# Side-chain substitutions in a minibinder against a ribonuclease P protein

A surface that mixes exposed hydrocarbon with lysines and hydrogen-bonding groups poses a chemical problem: a binder must cover the nonpolar parts without leaving polar atoms buried and unpaired. The site studied here, on the ribonuclease P protein component of Candidatus Woykebacteria, was such a surface, formed by β-strands and the helices and loops beside them. All structures and binding outcomes described here were predictions, with no measured affinities behind them.

Target sequence: MLPKQNRLNLAKFFPIFKKYAYAQKTPLFTLLWKTKVDYEYPRIGFVVSNKIGKAVVRNRIRRILREVVRESLGDLQPKLDLIIIANFKTGQANFEQLKTMYTPTLERICSKIKQ

Starting 65-residue minibinder: DERPVDVTLTEEKLEDLLVLVSDARYEEGIDEPFSDFFEYLGYENGRFRFRLAGLAARVYREHLA

Folding the sequences together gives this model.
């Protein structure tokens, strides 16, 4: 589990979604983010629906994504909300595939936020 | 059918919709912002209210309605 201060759910994300939310799609997931959030830590949520697979598969994907994100927490700025939406193909992905796709995507997002 | 539709969704159904829209955006090469498809209307009694449009309205009607 991520630290409690870094956890995000959909009920917290959507109230200010429409004006400050951005999306970056990849073959394995979509990163949905917003900035200028009134909260002093980065917050990350994970969407892994029943459409992806059975509970064992979904729990494995959540665990992998949490680990990939945990490695990046020190690189995330405050006032950032990030939702990772697993795509259909993510059910068959392993740690290295997800990390390899996530890391450059996050770098692109963080570069855009600093500008 | 991409006409706007107002929906009330459990969290589970919202997660299903988000995954389906995300997958369809990638597979169909759709470049419109994700926020164009979802207008947040509120949250009451554990349910999310949205006005869906475009891809999200179509996906909702095809898979979840």
């Amino acid at each position: 589990m991520l630290p409690k201060q870094n956890r995000l759910n959909l009920a917290k994300f959507f109230p200010i979604f429409k004006k400050y939310a951005y999306a970056q799609k990849t073959p394995l997931f979509t990163l949905l983010w917003k900035t200028k959030v009134d909260y002093e830590y980065p917050r990350i949520g994970f969407v892994v629906s029943n459409k992806i697979g059975k509970a064992v598969v979904r729990n494995r994907i959540r665990r992998i994504l949490r680990e990939v994100v945990r490695e990046s927490l020190g690189d995330l700025q405050p006032k950032l909300d990030l939702i990772i939406i697993a795509n259909f193909k993510t059910g068959q992905a392993n740690f290295e595939q997800l990390k390899t796709m996530y890391t450059p995507t996050l770098e692109r997002i963080c570069s855009k936020i600093k500008q | 059918d991409e006409r706007p539709v107002d929906v009330t969704l459990t969290e589970e159904k919202l997660e299903d919709l988000l995954v389906l829209v995300s997958d369809a955006r990638y597979e169909e090469g759709i470049d419109e912002p994700f926020s164009d498809f979802f207008e947040y209307l509120g949250y009451e009694n554990g349910r999310f209210r949205f006005r869906l449009a475009g891809l999200a309205a179509r996906v909702y009607r095809e898979h979840l309605a």

The binder met the target through its first helix, a loop and two strands. Each mutant was made from, and compared with, the parent sequence, meaning the best design up to that point.

## S22->A

The substitution S22->A, in the binder's first helix, left computed binding about the same and was not retained. Serine had hydrogen-bonded to target T30 and N87 and rested against I85, whereas alanine only grazed T30 and I85. Those hydrogen bonds apparently added little net benefit, perhaps because they only repaid the cost of removing the hydroxyl from water.

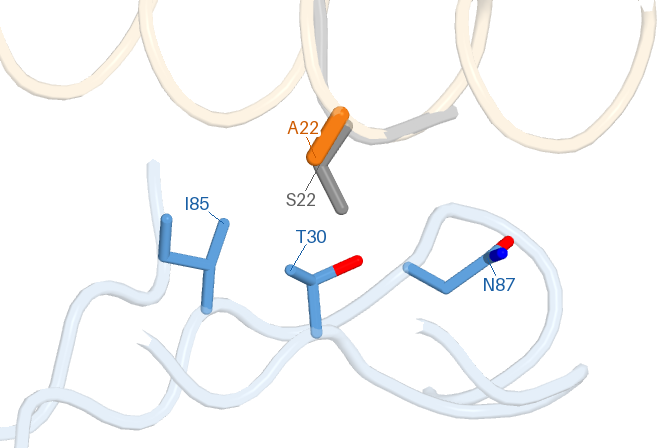
S22->A is shown with the old side chain in gray, the new one in orange, and target T30, I85 and N87 in blue. Dashes in these pictures mark polar contacts in a single prediction; the discussion ignores those that don't recur across predictions.

## S22->Y

With S22->Y, the modelled interface deteriorated sharply. Tyrosine lay against target T30, L32 and I85 but made neither of serine's hydrogen bonds. Binder L18 also lost target L10, and binder F34 exchanged target I85 for F14, suggesting that the bulky ring disturbed the surrounding packing.

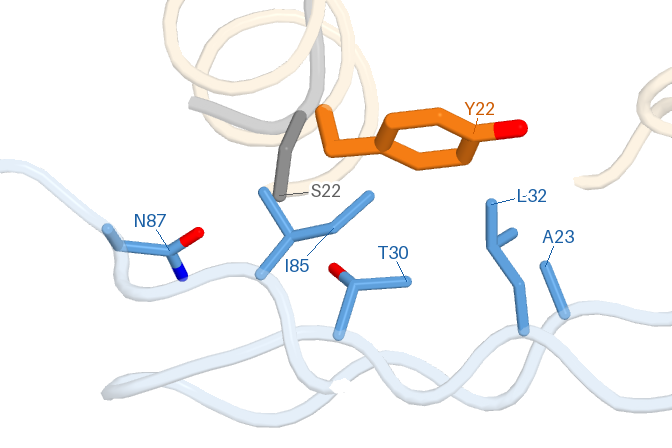
S22->Y is shown beside target A23, T30, L32, I85 and N87.

## D16->P and D23->N

The double mutant D16->P, D23->N was a far poorer predicted binder. In the parent sequence, D16 hydrogen-bonded to target S49 and touched K51, while binder D23 met target F88. The mutant could not be placed reliably on the target, so no new contacts could be read. Proline, which lacks a backbone amide hydrogen, may have disrupted the helix, but its effect was not isolated.

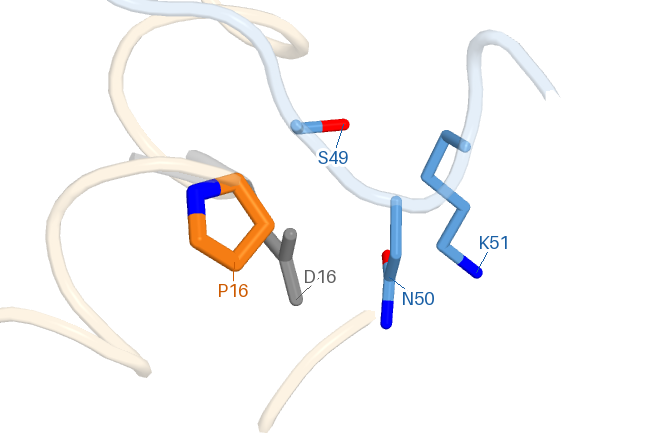
D16->P is shown near target S49, N50 and K51.

## Y43->M

Computed binding was essentially unchanged by Y43->M, in the binder's second strand, and the parent sequence stood. Tyrosine had touched target A11, while methionine found no lasting partner, so this contact seemed dispensable.

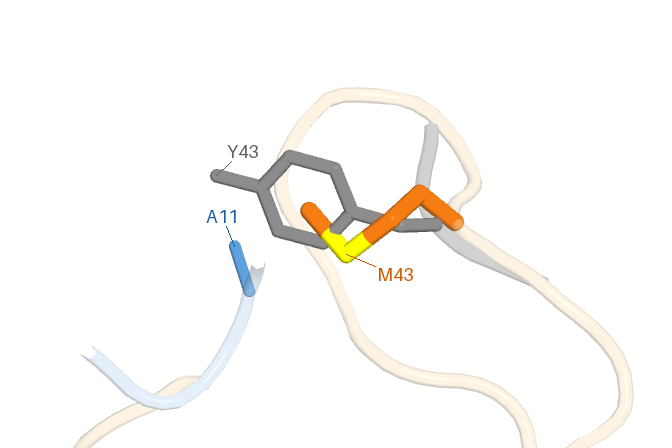
Y43->M is shown with target A11.

## L20->F

L20->F gave a better predicted binder, which became the parent sequence. From the first helix, leucine had scarcely reached target K51, whereas phenylalanine lay against both K51 and F88. The larger, flat side chain probably suited a patch made of lysine methylenes and another aromatic ring.

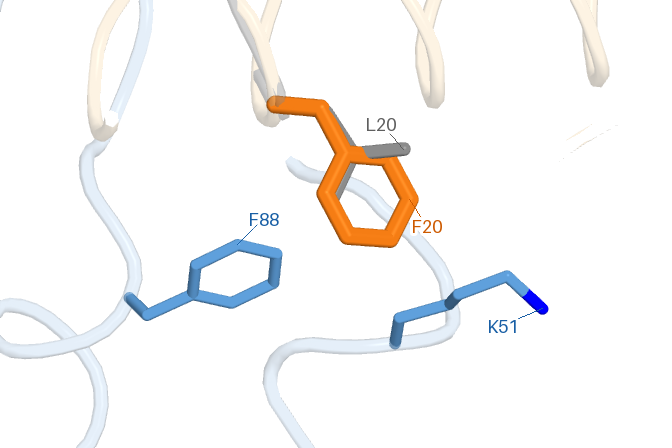
L20->F is shown beside target K51 and F88.

## R25->W

The modelled interface improved with R25->W, and this helix substitution was carried forward. Arginine had touched target K25, bringing two positive charges close together. Tryptophan covered target A23, K25 and T30 and made a backbone hydrogen bond with K25. Relief of repulsion and broader packing plausibly outweighed two losses: the salt bridge from binder D31 to target K25, and the contact of binder F34 with target I85.

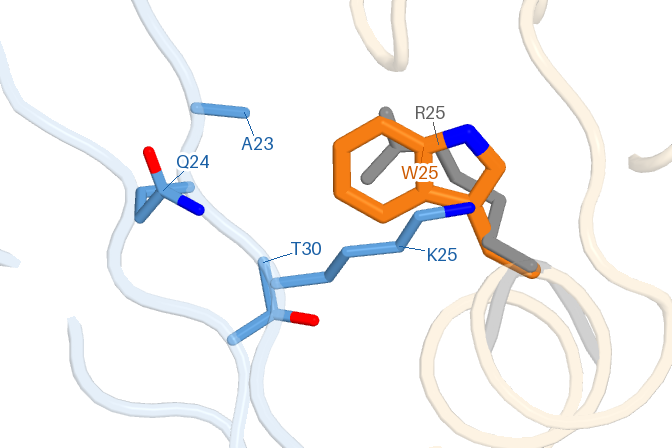
R25->W is shown with target A23, Q24, K25 and T30.

## E39->Y

E39->Y made no appreciable difference to computed binding and was not kept. Neither side chain at this second-strand position held a persistent contact with the target, consistent with a site outside the interface.

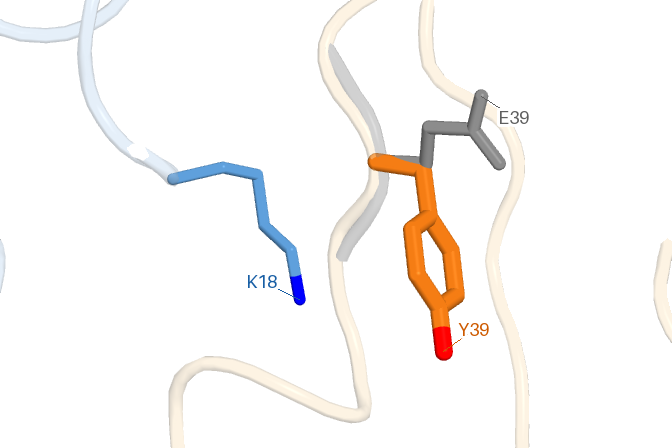
E39->Y is shown with target K18.

## D16->H

Computed binding went down with D16->H. Histidine preserved the hydrogen bond to target S49 but leaned on N50 instead of K51. The hydrogen bond alone therefore seemed insufficient, and aspartate's compact shape or its negative charge beside the lysine may have mattered.

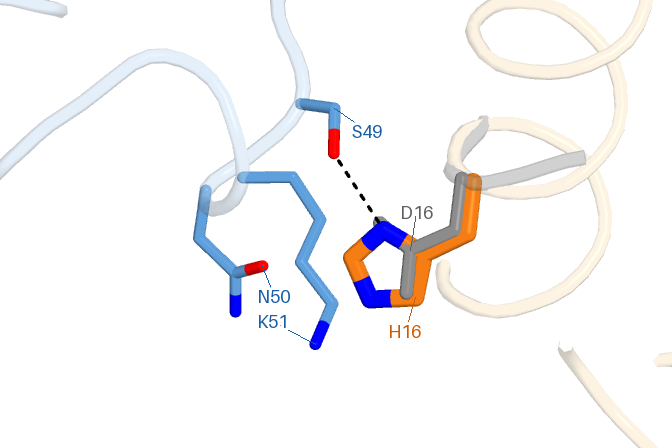
D16->H is shown near target S49, N50 and K51.

## W25->Q

The W25->Q mutant was a much poorer predicted binder. Glutamine still touched target K25 but gave up A23, T30 and the backbone hydrogen bond. Binder S22 also lost target I85 and N87, and binder Y26 lost target K25, although binder S35 gained contacts with target A21. Since glutamine is also uncharged, tryptophan probably contributed through its broad ring, beyond simply removing a charge.

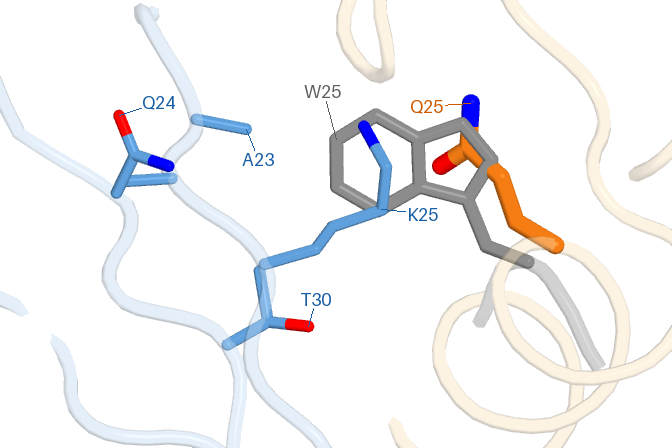
W25->Q is shown beside target A23, Q24, K25 and T30.

## D23->T and F34->W

When D23->T and F34->W were combined, computed binding went up, and both entered the parent sequence. Threonine retained the contacts that aspartate had by then, touching target N87 and F88 and hydrogen-bonding to the F88 backbone. In the binder's loop, tryptophan kept target A23 and L32 and added T30 and I85, while neighbouring S35 lost target F17. Wider coverage of the target's strands was a plausible explanation, although neither substitution was tested alone.

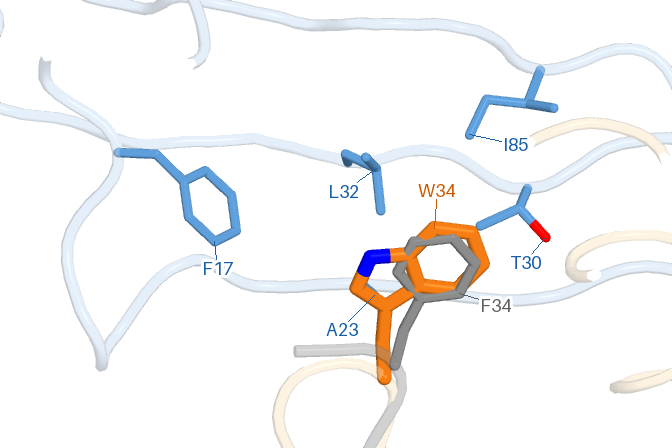
F34->W is shown with target F17, A23, T30, L32 and I85.

## D16->Q and T23->F

Pairing D16->Q with T23->F made the modelled interface deteriorate greatly. Glutamine stayed against target K51, but its hydrogen bond went to N50 instead of S49. Phenylalanine added target K89 at the expense of the bond to the F88 backbone. Binder L18 lost target V47, and binder S22 lost target I85 and N87, hinting that one or both substitutions had shifted the helix.

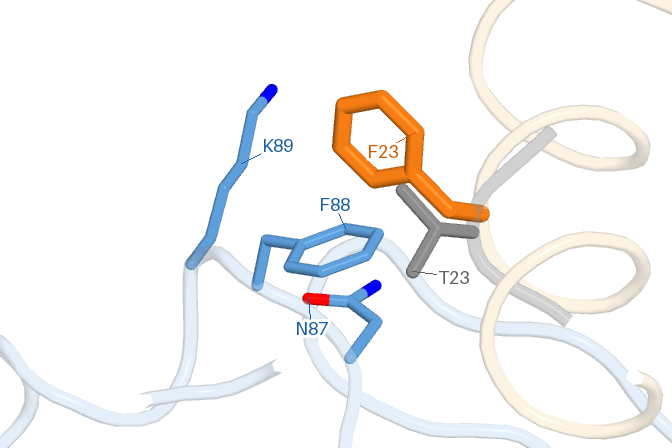
T23->F is shown near target N87, F88 and K89.

## S22->Q

S22->Q sent computed binding steeply down. Glutamine lost serine's hydrogen bond to target N87, yet kept one to T30 and added bonds to the backbone of T30, I85 and A86. Meanwhile, binder L18 lost target V47, and binder T23 lost target N87 and its bond to the F88 backbone. Accommodating the longer side chain apparently cost more than its new bonds returned.

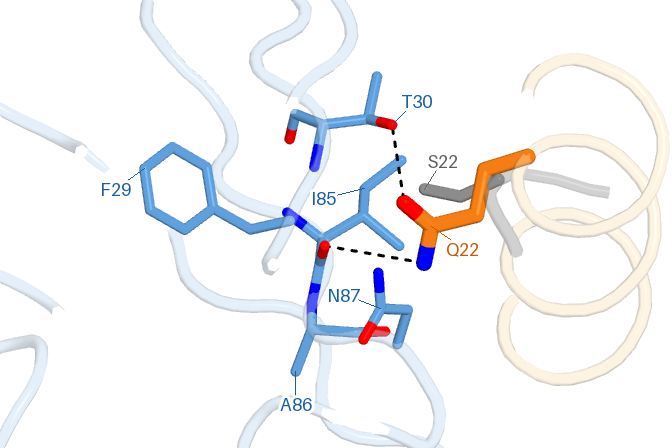
S22->Q is shown with target F29, T30, I85, A86 and N87.

## E15->M

The helix mutant E15->M was about as good a predicted binder as the parent sequence, which remained in place. Glutamate had touched target V47, and methionine reached V48 as well. Binder L18 lost target L10, however, so gain and loss may have cancelled.

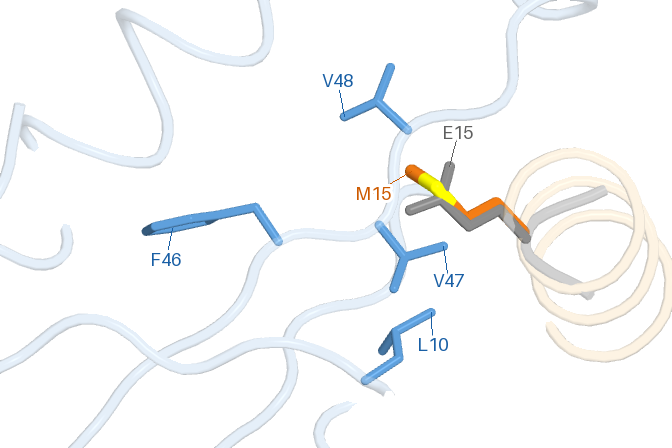
E15->M is shown beside target L10, F46, V47 and V48.

## T23->Q and I30->D

Together, T23->Q and I30->D produced a poorer predicted binder. Glutamine still touched target F88 but lost N87 and the backbone hydrogen bond. In the loop, aspartate kept isoleucine's backbone bond with target K25. Binder S22 lost target I85 and N87, while binder W25 and W34 gained target Q24 and F17, respectively. The losses clustered near position 23, but a cost from D30 could not be excluded.

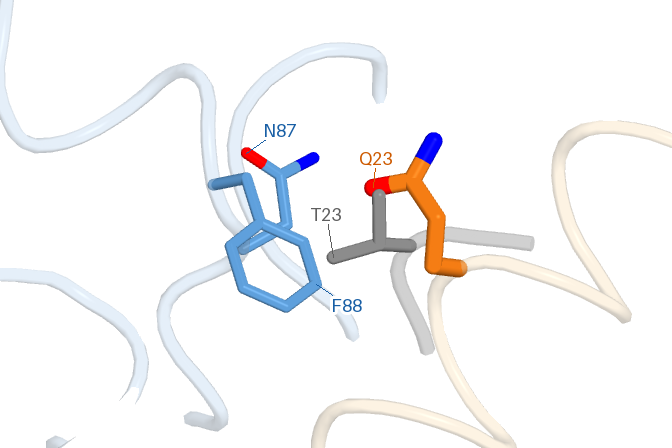
T23->Q is shown near target N87 and F88.

## Y26->Q and Y40->L

The modelled interface deteriorated with Y26->Q and Y40->L. In the helix, glutamine kept target T26 and P27 but lost K25, and in the second strand, leucine kept target F14 but lost P15. Each substitution removed an aromatic face, and either loss of coverage could have been responsible.

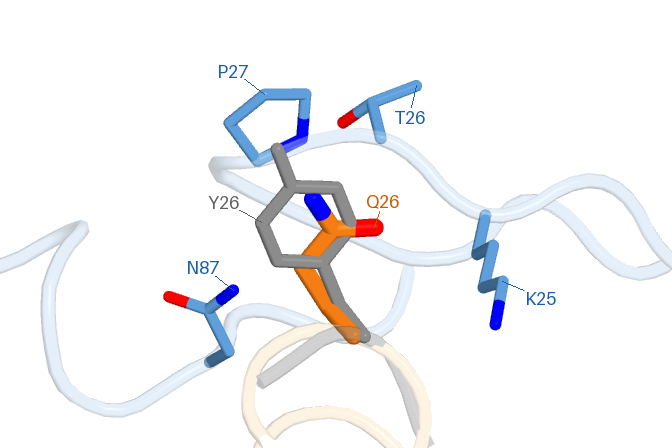
Y26->Q is shown with target K25, T26, P27 and N87.

## S22->N

Computed binding went down with S22->N. Asparagine touched only target T30, without serine's hydrogen bonds, and binder L18, F20 and T23 lost target V47, K51 and N87, respectively. Because alanine was tolerated while asparagine, glutamine and tyrosine were not, size seemed the main constraint here.

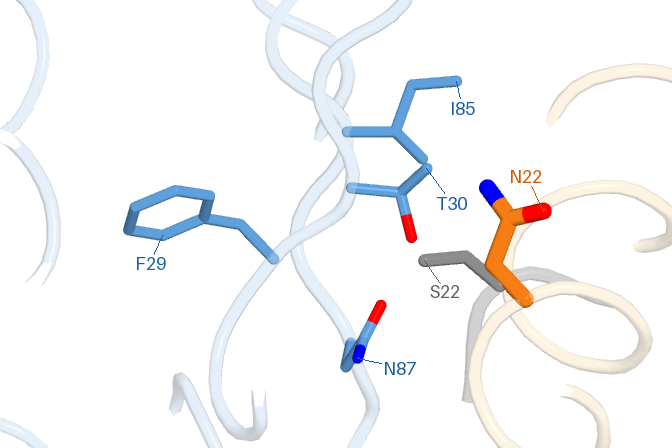
S22->N is shown beside target F29, T30, I85 and N87.

## The design carrying L20->F, D23->T, R25->W and F34->W

The best design overall carried these four substitutions. It was a far better predicted binder than the starting sequence, and its interface was modelled with confidence.

Final sequence: DERPVDVTLTEEKLEDLLVFVSTAWYEEGIDEPWSDFFEYLGYENGRFRFRLAGLAARVYREHLA

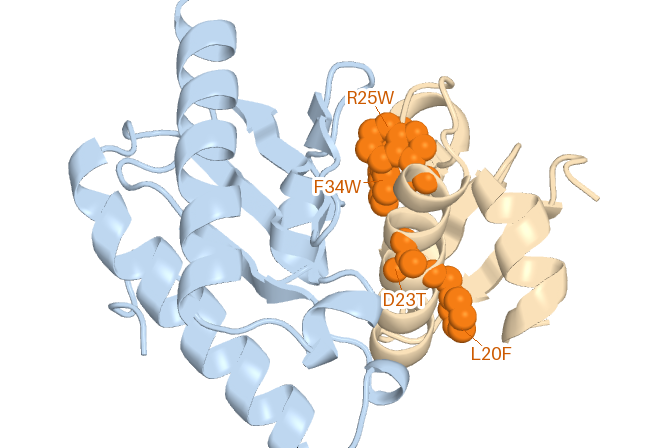
The whole final complex is shown with the target in pale blue, the binder in pale orange, and side chains that differ from the start as orange spheres.

The predictions favored broad aromatic side chains on the binder: F20 against target K51 and F88, W25 across target A23, K25 and T30, and probably W34 over target A23, T30, L32 and I85. Keeping binder Y26 and Y40 was also favored, although they were tested only together. Binder L14, L18, V19, F48 and F50 supplied further nonpolar contacts but were never varied.

Among these larger residues, the models preferred compact ones: aspartate at binder position 16, serine or alanine at 22 and, on evidence from double mutants only, a short hydrogen-bonding residue such as threonine at 23. They disfavored enlarging position 22, placing arginine or glutamine at 25, and probably introducing proline into the helix. Additional contacts at one position did not reliably raise computed binding, particularly when neighbouring helix residues lost theirs.